Mutations in an antibody Fv designed against TsaE

The target was the tRNA threonylcarbamoyladenosine biosynthesis protein TsaE from Candidatus Gottesmanbacteria: MKYITSNVAETEQIAKSIGERLKGGEVLCLYGDLGSGKTTFTQALGRHIGIKKRILSPTFIIVRHYDIDNKIIRNFYHLDLYRLSSIEESQDLDINQFLGKPGNITVIEWPEKIEKIIQKKRINIYFKYINENTREITVDG

The starting Fv was: VH: EVKLLESGPGLVQPSQTLSLTCTVSGFKLTSYIYSWVRQPPGKGLEWIAAILGKGDTFYNSALKSRLSINRDTSKSQVFLKMNSLQTEDTAIYFCTRFGFMGTRIYWGPGTMVTVSS VL: DIQMTQSPPSLSASLGDKVTITCQASQDINNDWAWYQQKPGKAPRQLIRYNASRELGTPSRFSGSGSGRDFSFSISNVASEDIASYYCLQYVSGLTFGAGTKLEIK

Folding the sequences together gives this model.
Amino acid sequence: MKYITSNVAETEQIAKSIGERLKGGEVLCLYGDLGSGKTTFTQALGRHIGIKKRILSPTFIIVRHYDIDNKIIRNFYHLDLYRLSSIEESQDLDINQFLGKPGNITVIEWPEKIEKIIQKKRINIYFKYINENTREITVDG
Amino acid sequence: EVKLLESGPGLVQPSQTLSLTCTVSGFKLTSYIYSWVRQPPGKGLEWIAAILGKGDTFYNSALKSRLSINRDTSKSQVFLKMNSLQTEDTAIYFCTRFGFMGTRIYWGPGTMVTVSS
Amino acid sequence: DIQMTQSPPSLSASLGDKVTITCQASQDINNDWAWYQQKPGKAPRQLIRYNASRELGTPSRFSGSGSGRDFSFSISNVASEDIASYYCLQYVSGLTFGAGTKLEIK
């Protein structure tokens, strides 16, 4: 499914639409350059599934966990791997403790940094900068 | 096993520049986070600076104007430079290494720096 | 910058007591906190971080909880080896330690 967006609200609507389909256990892999809309999407998705707290971009601690007050989706994990320099560093992320588990939603920005570790069953979302007001979002999965 | 060993001048005069070295063994500097934390005598811990495997640097905002963190990956050394020293900069300076989830933190034994005339 | 207000600055406890140390962040730090122990003359050691996971070798009588701005650390059955200073830490933006709590045994 391919979308062309002209503002932040349209990106947020796509996140809401995807959020409505989530059942728990999903892994969302967000591909795209800086400024392509990945963080906007992640924040809107988090709000839709019940995160009350502001979702922060991680600084140099690159994994954040948010509790969700929901019987089905109880945990949200946000990984921003931009600053990861080698796959060796992923050993300390303890990804196997939460990735793909029932009750968890995991959103990974820059998933190519750990491509070999990520499960095949996932939702790949491609963000492409077109111009100042326009983004292209492709959802595969 | 990762080991961290700090070395420094011991005694330094006010207004001079502090240069500290952390020698790392058992691991590559191009991965994880290396950081400096100090502890004035009888006081708490204060984070100073960090350098990531990619080379990105981060500084305590209160100290940033006086700080530089660098590394030499071929020698497995991380460096801290602090300009314009004052007596309140007297502290034990620790080198640390930690992962991106704040886990598996390794600390050196620390090196005492005294800033005194 | 994020301030971490730790309380109390010191504690005196008897063996077997339960003690609790609190920390408050100046802004919401979600779940990005840890607790450290520093014994006299030694480097600090991480005991517990978010989700009450214990570091290897951390006794089960140590516990941590909290989210958002308010966090606590407790020691049940205080033992003589628990004589140390204890620090909270946030790692949302940079690193900020609390001022520390010195635990002594009566």
């Amino acid at each position: 499914m391919k979308y062309i967006t002209s503002n932040v609200a349209e990106t947020e609507q796509i996140a809401k639409s995807i959020g409505e389909r989530l059942k728990g256990g999903e892994v969302l892999c967000l591909y795209g350059d800086l400024g392509s809309g990945k963080t906007t999407f992640t924040q809107a998705l988090g709000r839709h599934i019940g995160i009350k707290k502001r979702i922060l971009s991680p600084t140099f601690i690159i994994v954040r966990h948010y509790d969700i007050d929901n019987k089905i989706i109880r945990n949200f994990y946000h990984l921003d791997l931009y600053r990861l320099s080698s796959i060796e560093e992923s050993q300390d992320l303890d990804i196997n403790q939460f990735l793909g588990k029932p009750g968890n939603i995991t959103v990974i920005e820059w998933p190519e940094k750990i491509e070999k570790i990520i499960q095949k069953k996932r939702i790949n979302i491609y963000f492409k900068y077109i111009n100042e007001n326009t983004r292209e979002i492709t959802v595969d999965g | 096993e990762v080991k961290l060993l700090e070395s420094g001048p011991g005694l330094v005069q006010p207004s001079q520049t502090l240069s500290l070295t952390c020698t790392v063994s058992g691991f590559k500097l191009t991965s994880y986070i290396y950081s400096w934390v100090r502890q004035p005598p009888g006081k708490g811990l204060e984070w100073i600076a960090a350098i990531l495997g990619k080379g990105d640097t981060f500084y305590n905002s209160a100290l940033k104007s006086r700080l530089s963190i660098n590394r030499d990956t071929s020698k497995s050394q991380v460096f801290l430079k602090m300009n314009s020293l004052q007596t309140e900069d007297t502290a034990i300076y620790f080198c640390t290494r930690f992962g991106f989830m704040g886990t598996r933190i390794y600390w050196g034994p620390g090196t005492m720096v005294t800033v005194s005339s | 910058d994020i301030q971490m207000t730790q309380s109390p600055p010191s504690l005196s406890a008897s063996l077997g007591d339960k003690v609790t140390i609190t920390c408050q962040a100046s802004q919401d730090i979600n779940n990005d906190w840890a607790w450290y122990q520093q014994k006299p003359g030694k480097a600090p050691r991480q005991l517990i971080r978010y989700n009450a996971s214990r570091e290897l070798g951390t006794p089960s009588r140590f516990s941590g909880s909290g989210s958002g701005r308010d966090f606590s650390f407790s020691i049940s059955n205080v033992a003589s080896e628990d004589i140390a200073s204890y620090y909270c830490l946030q790692y949302v933006s940079g690193l900020t330690f609390g001022a520390g709590t010195k635990l002594e045994i009566k």

The site spanned target residues 53–67 and 81–98. It included hydrophobic F60, I61 and I62, basic R64 and R83, and an acidic stretch from E88 to D94. Numbering is sequential along each chain, and binder residues are marked VH or VL. All structures and binding outcomes were computed, and none was measured.

(1) VL N30D replaced an amide that hydrogen-bonded to the target H65 backbone and lay against Y66. The mutation was predicted to hurt binding. No reliable pose emerged, so the cause was uncertain, although aspartate would lack the amide's hydrogen-bond donor.

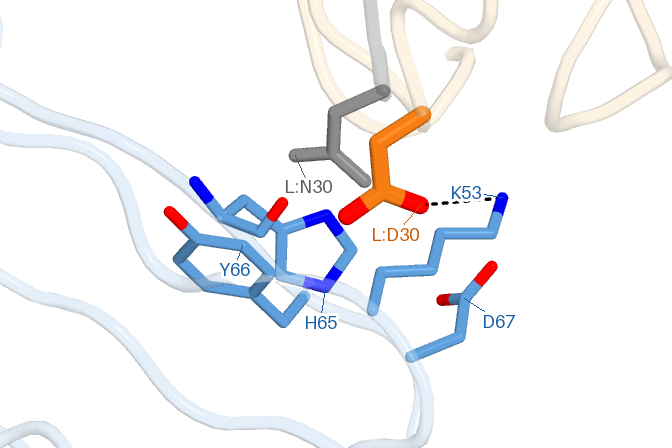
VL N30D near target K53, H65, Y66 and D67, with the old side chain gray, the new one orange and target residues blue. Here and below, any dashes link polar atoms that lie close in one sampled model; only those that persist from model to model count as bonds in the text.

(2) VH D56Q changed an aspartate that formed a salt bridge with target R83. Predicted binding was weaker than that of the starting design. Glutamine only grazed R83, so the lost charge pairing probably contributed.

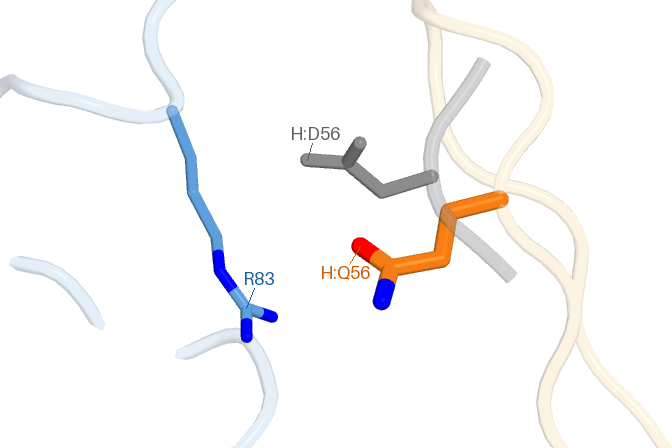
VH D56Q beside target R83.

(3) VH T30P altered a CDR-H1 residue whose backbone hydrogen-bonded to target S85. The modelled complex appeared about as stable as before, and the mutation was not kept. Proline made only marginal contact with target S85 and E89, but gains elsewhere, including VH K54 against target L84, may have compensated.

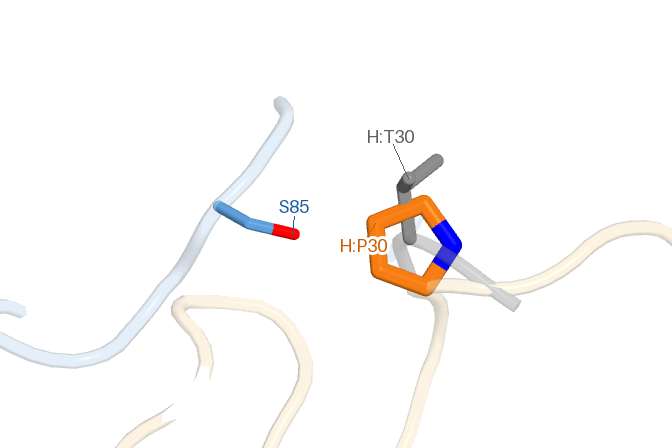
VH T30P beside target S85.

(4) VH G53L + VL Y91L changed a glycine that grazed target S85 and a tyrosine that rested on target I61. The pair greatly weakened predicted binding. The variant had no reliable pose. Leucine may have crowded the space at the glycine, but the two effects could not be separated.

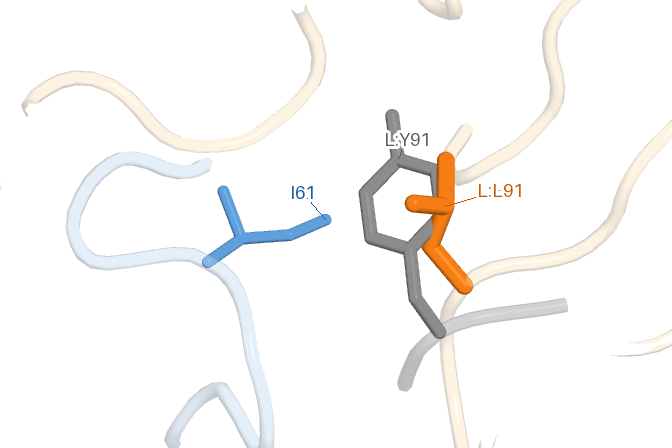
VL Y91L beside target I61.

(5) VH F100E replaced a CDR-H3 ring that contacted target I62, R83, L84 and E89, with a backbone hydrogen bond to I62. It produced a loss in predicted binding. Glutamate gave up these contacts and sat near target D92, suggesting that charge repulsion compounded the loss of hydrophobic packing.

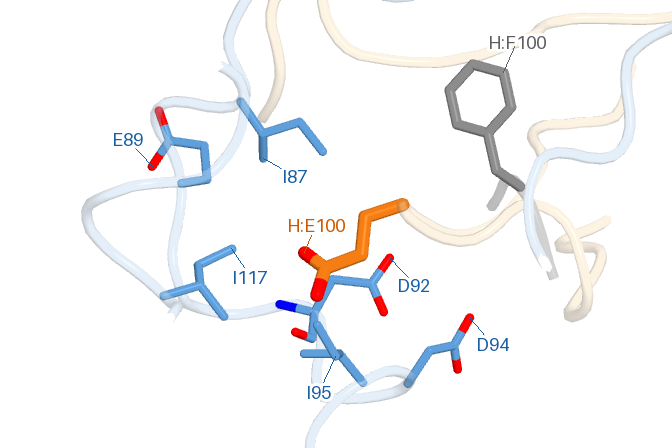
VH F100E near target I87, E89, D92, D94, I95 and I117, with the old binder laid onto the new pose.

(6) VH T30Y + G53R changed two residues facing target S85, the first through a backbone hydrogen bond and the second only lightly. Together they hurt predicted binding severely. No dependable pose was obtained. Both variants that enlarged VH G53 had fared badly, hinting at limited room there, but each carried a second mutation.

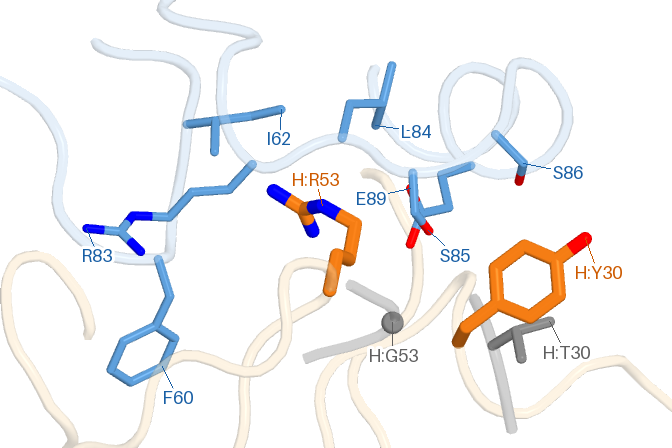
VH T30Y + G53R laid onto the earlier design's pose, near target F60, I62, R83, L84, S85, S86 and E89.

(7) VL N31K + Y91V replaced an asparagine hydrogen-bonded to the target H65 backbone and the tyrosine on target I61. Computed binding was stronger, making this the best design so far. Lysine lay against H65 and formed a salt bridge with target D67, while valine retained I61. The VL V92 and G94 backbones gained hydrogen bonds to target T59. The new charge pair or a closer fit of CDR-L3 could explain the gain, which came despite losing the bridge from VH D56 to target R83.

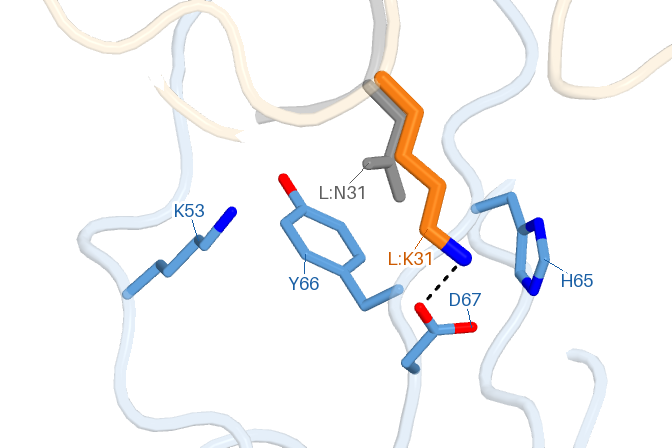
VL N31K near target K53, H65, Y66 and D67.

(8) VH R104F removed an arginine that packed and formed a salt bridge with target D92. The modelled complex appeared less stable than the best design so far. Phenylalanine found no lasting contact and probably suited this acidic surface poorly. VH R97 took over the bridge, but VH S31 and Y32 lost target contacts.

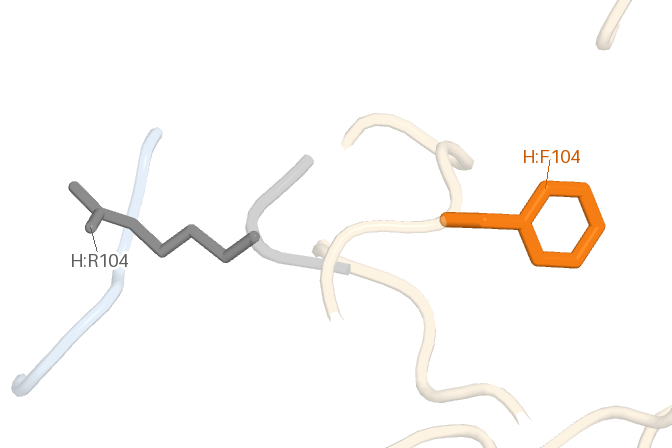
VH R104F, with the old binder laid onto the new pose and no target residue close enough to be drawn.

(9) VH F58E changed a CDR-H2 ring lying against target T59, F60 and R83. It strengthened predicted binding and was carried forward. Glutamate still touched F60 and added a salt bridge with R83. The pose also shifted, bringing VH K28 onto target E88 and pairing the VH T30 backbone with that of target S85. The gain may therefore have reflected both charge complementarity and the new seating.

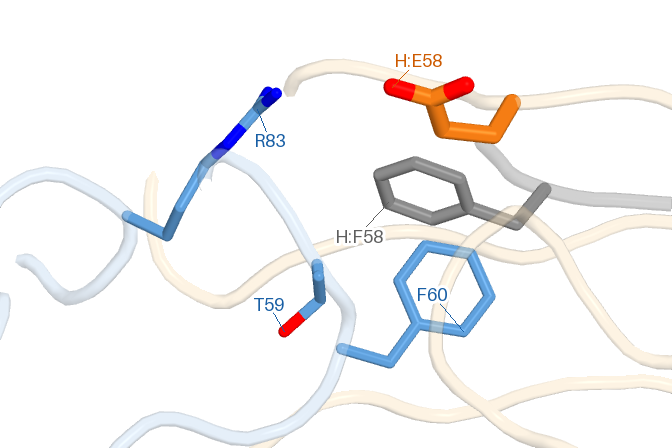
VH F58E near target T59, F60 and R83.

(10) VH T103M lengthened a side chain resting on target I61. It produced no clear change in predicted binding and was not retained. Methionine contacted the same residue, so its extra length apparently added little.

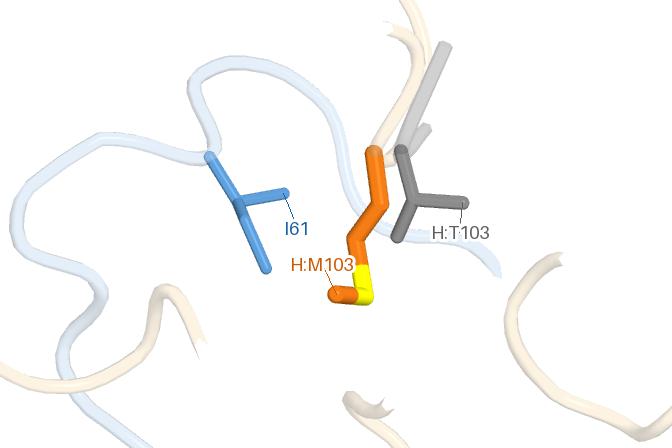
VH T103M beside target I61.

(11) VH F100P replaced a ring that now sat among target I62, V63, L81, L84, Q91, D94 and I95. The mutation hurt predicted binding badly. The pose shifted, and proline touched target I62, D92 and L93, with a backbone hydrogen bond to I62. It was probably too small to fill the largely hydrophobic pocket.

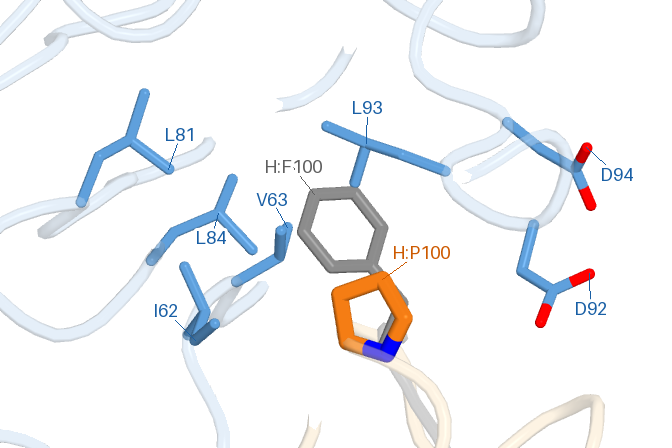
VH F100P near target I62, V63, L81, L84, D92, L93 and D94.

(12) VH Y32G removed a side chain that hydrogen-bonded to target E88 and lay against Q91. Predicted binding was weaker than that of the best design so far. Glycine made only a backbone hydrogen bond to target E89, and the pose shifted, separating VH K28 from E88. The tyrosine may have helped hold CDR-H1 in place.

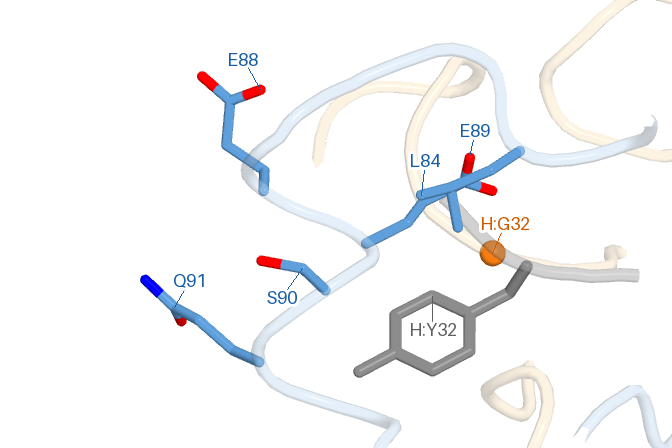
VH Y32G near target L84, E88, E89, S90 and Q91.

(13) VH F100Y added a hydroxyl to the ring in the pocket lined by target I62, V63, L81, L84 and I95. The modelled complex appeared less stable. Tyrosine kept I62 and L84 but exchanged the other packing for target I87 and L93, and hydrogen-bonded to the V63 and E88 backbones. The polar hydroxyl probably favored a less suitable seat for the ring.

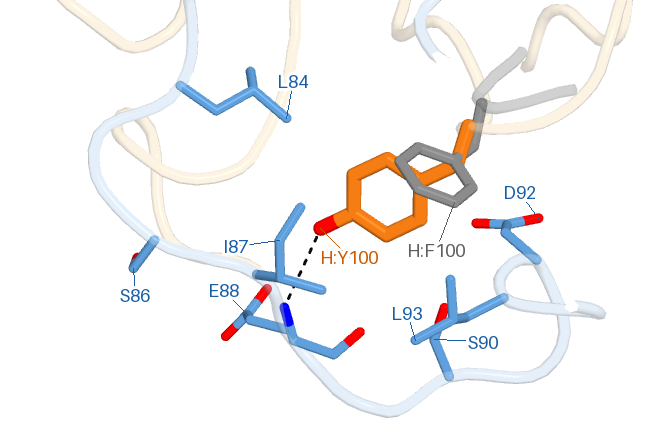
VH F100Y near target L84, S86, I87, E88, S90, D92 and L93.

(14) VH Y32N + K54H changed the tyrosine at target E88 and Q91 and a lysine running along target Y82 to S85. The combination sharply weakened predicted binding. Asparagine hydrogen-bonded to Q91 but lost E88, while histidine retained Y82 and R83 but lost L84 and S85. Removing the tyrosine plausibly contributed, as with VH Y32G, although neither mutation was isolated.

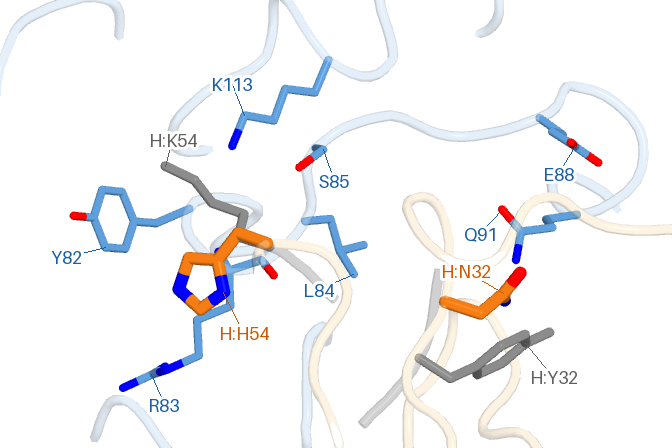
VH Y32N + K54H near target Y82, R83, L84, S85, E88, Q91 and K113.

(15) VH K28S + F100S shortened the lysine on target E88 and the phenylalanine in the hydrophobic pocket. The pair produced a large loss in predicted binding. In a shifted pose, VH S28 scarcely reached E88 and VH S100 touched only target L93. An emptied pocket would fit the other results at VH F100, but each mutation's share remained unknown.

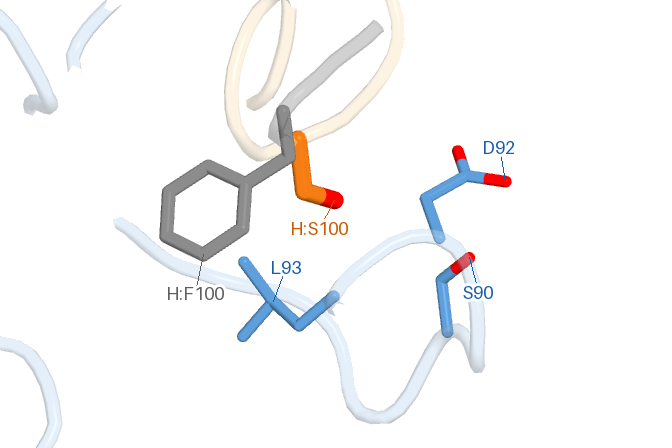
VH F100S near target S90, D92 and L93, with the old binder laid onto the new pose.

(16) VH K54N replaced the lysine along target Y82 to S85, whose backbone hydrogen-bonded to that of R83. It helped predicted binding and was carried forward. Asparagine preserved that bond, packed against R83 and added a hydrogen bond to the Y82 backbone. A short, neutral amide probably suited this basic neighborhood, where the starting lysine had approached target K113. The gain again came despite losing the VH D56 salt bridge.

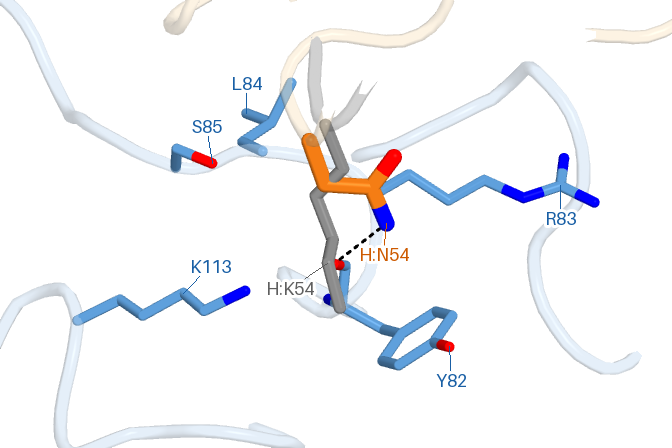
VH K54N near target Y82, R83, L84, S85 and K113.

(17) VH T30L changed a threonine that now paired its backbone with target S85 and S86, lay against S85 and made a further hydrogen bond to S86. Predicted binding was far weaker than that of the best design so far. Leucine kept only a backbone hydrogen bond to S85, and VH F27 and K28 lost target E88. The threonine hydroxyl probably supported a network that had been less developed when proline was tolerated.

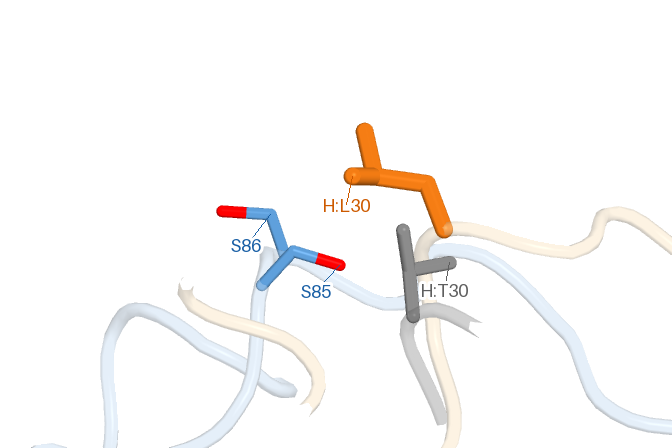
VH T30L beside target S85 and S86.

The best design overall was variant 16, carrying VH F58E + K54N and VL N31K + Y91V. Its interface was modelled with confidence, and it was predicted to bind far better than the start. Its sequence was: VH: EVKLLESGPGLVQPSQTLSLTCTVSGFKLTSYIYSWVRQPPGKGLEWIAAILGNGDTEYNSALKSRLSINRDTSKSQVFLKMNSLQTEDTAIYFCTRFGFMGTRIYWGPGTMVTVSS VL: DIQMTQSPPSLSASLGDKVTITCQASQDINKDWAWYQQKPGKAPRQLIRYNASRELGTPSRFSGSGSGRDFSFSISNVASEDIASYYCLQVVSGLTFGAGTKLEIK

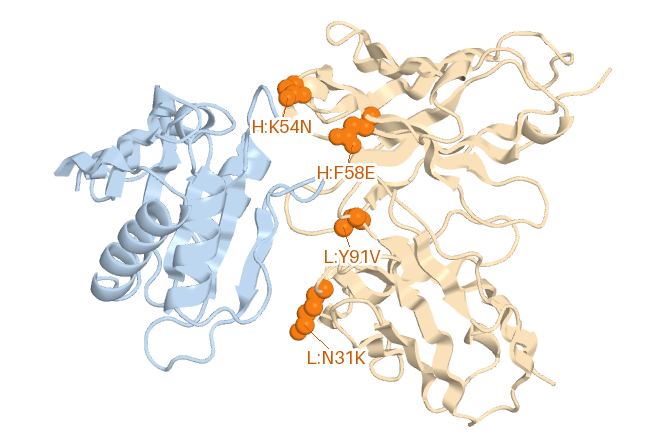
The final complex, with the target pale blue, the binder pale orange and side chains that differ from the start shown as orange spheres.

The predictions favored phenylalanine at VH 100, filling the pocket formed by target I62, V63, L81, L84 and I95. Along target S85 to Q91, they favored the hydrogen-bonding side chains of VH T30 and Y32. Near target R83, they preferred asparagine at VH 54 and acidic residues at VH 56 and 58, although neither salt bridge persisted in the final model. VH I33, W47, A50, L52 and F98 surrounded target F60 with nonpolar surface, and VL D32 paired with target R64, but these positions were not varied. VL K31 and V91 were favored as a pair, with only the valine, on target I61, keeping a clear final contact.

The predictions argued against small, charged or hydroxyl-bearing replacements for VH F100, loss of the VH Y32 ring, leucine at VH 30, aspartate at VL 30 and phenylalanine at VH 104. Less certainly, they also disfavored bulky side chains at VH 53, where the glycine backbone hydrogen-bonded to target R83 and S85.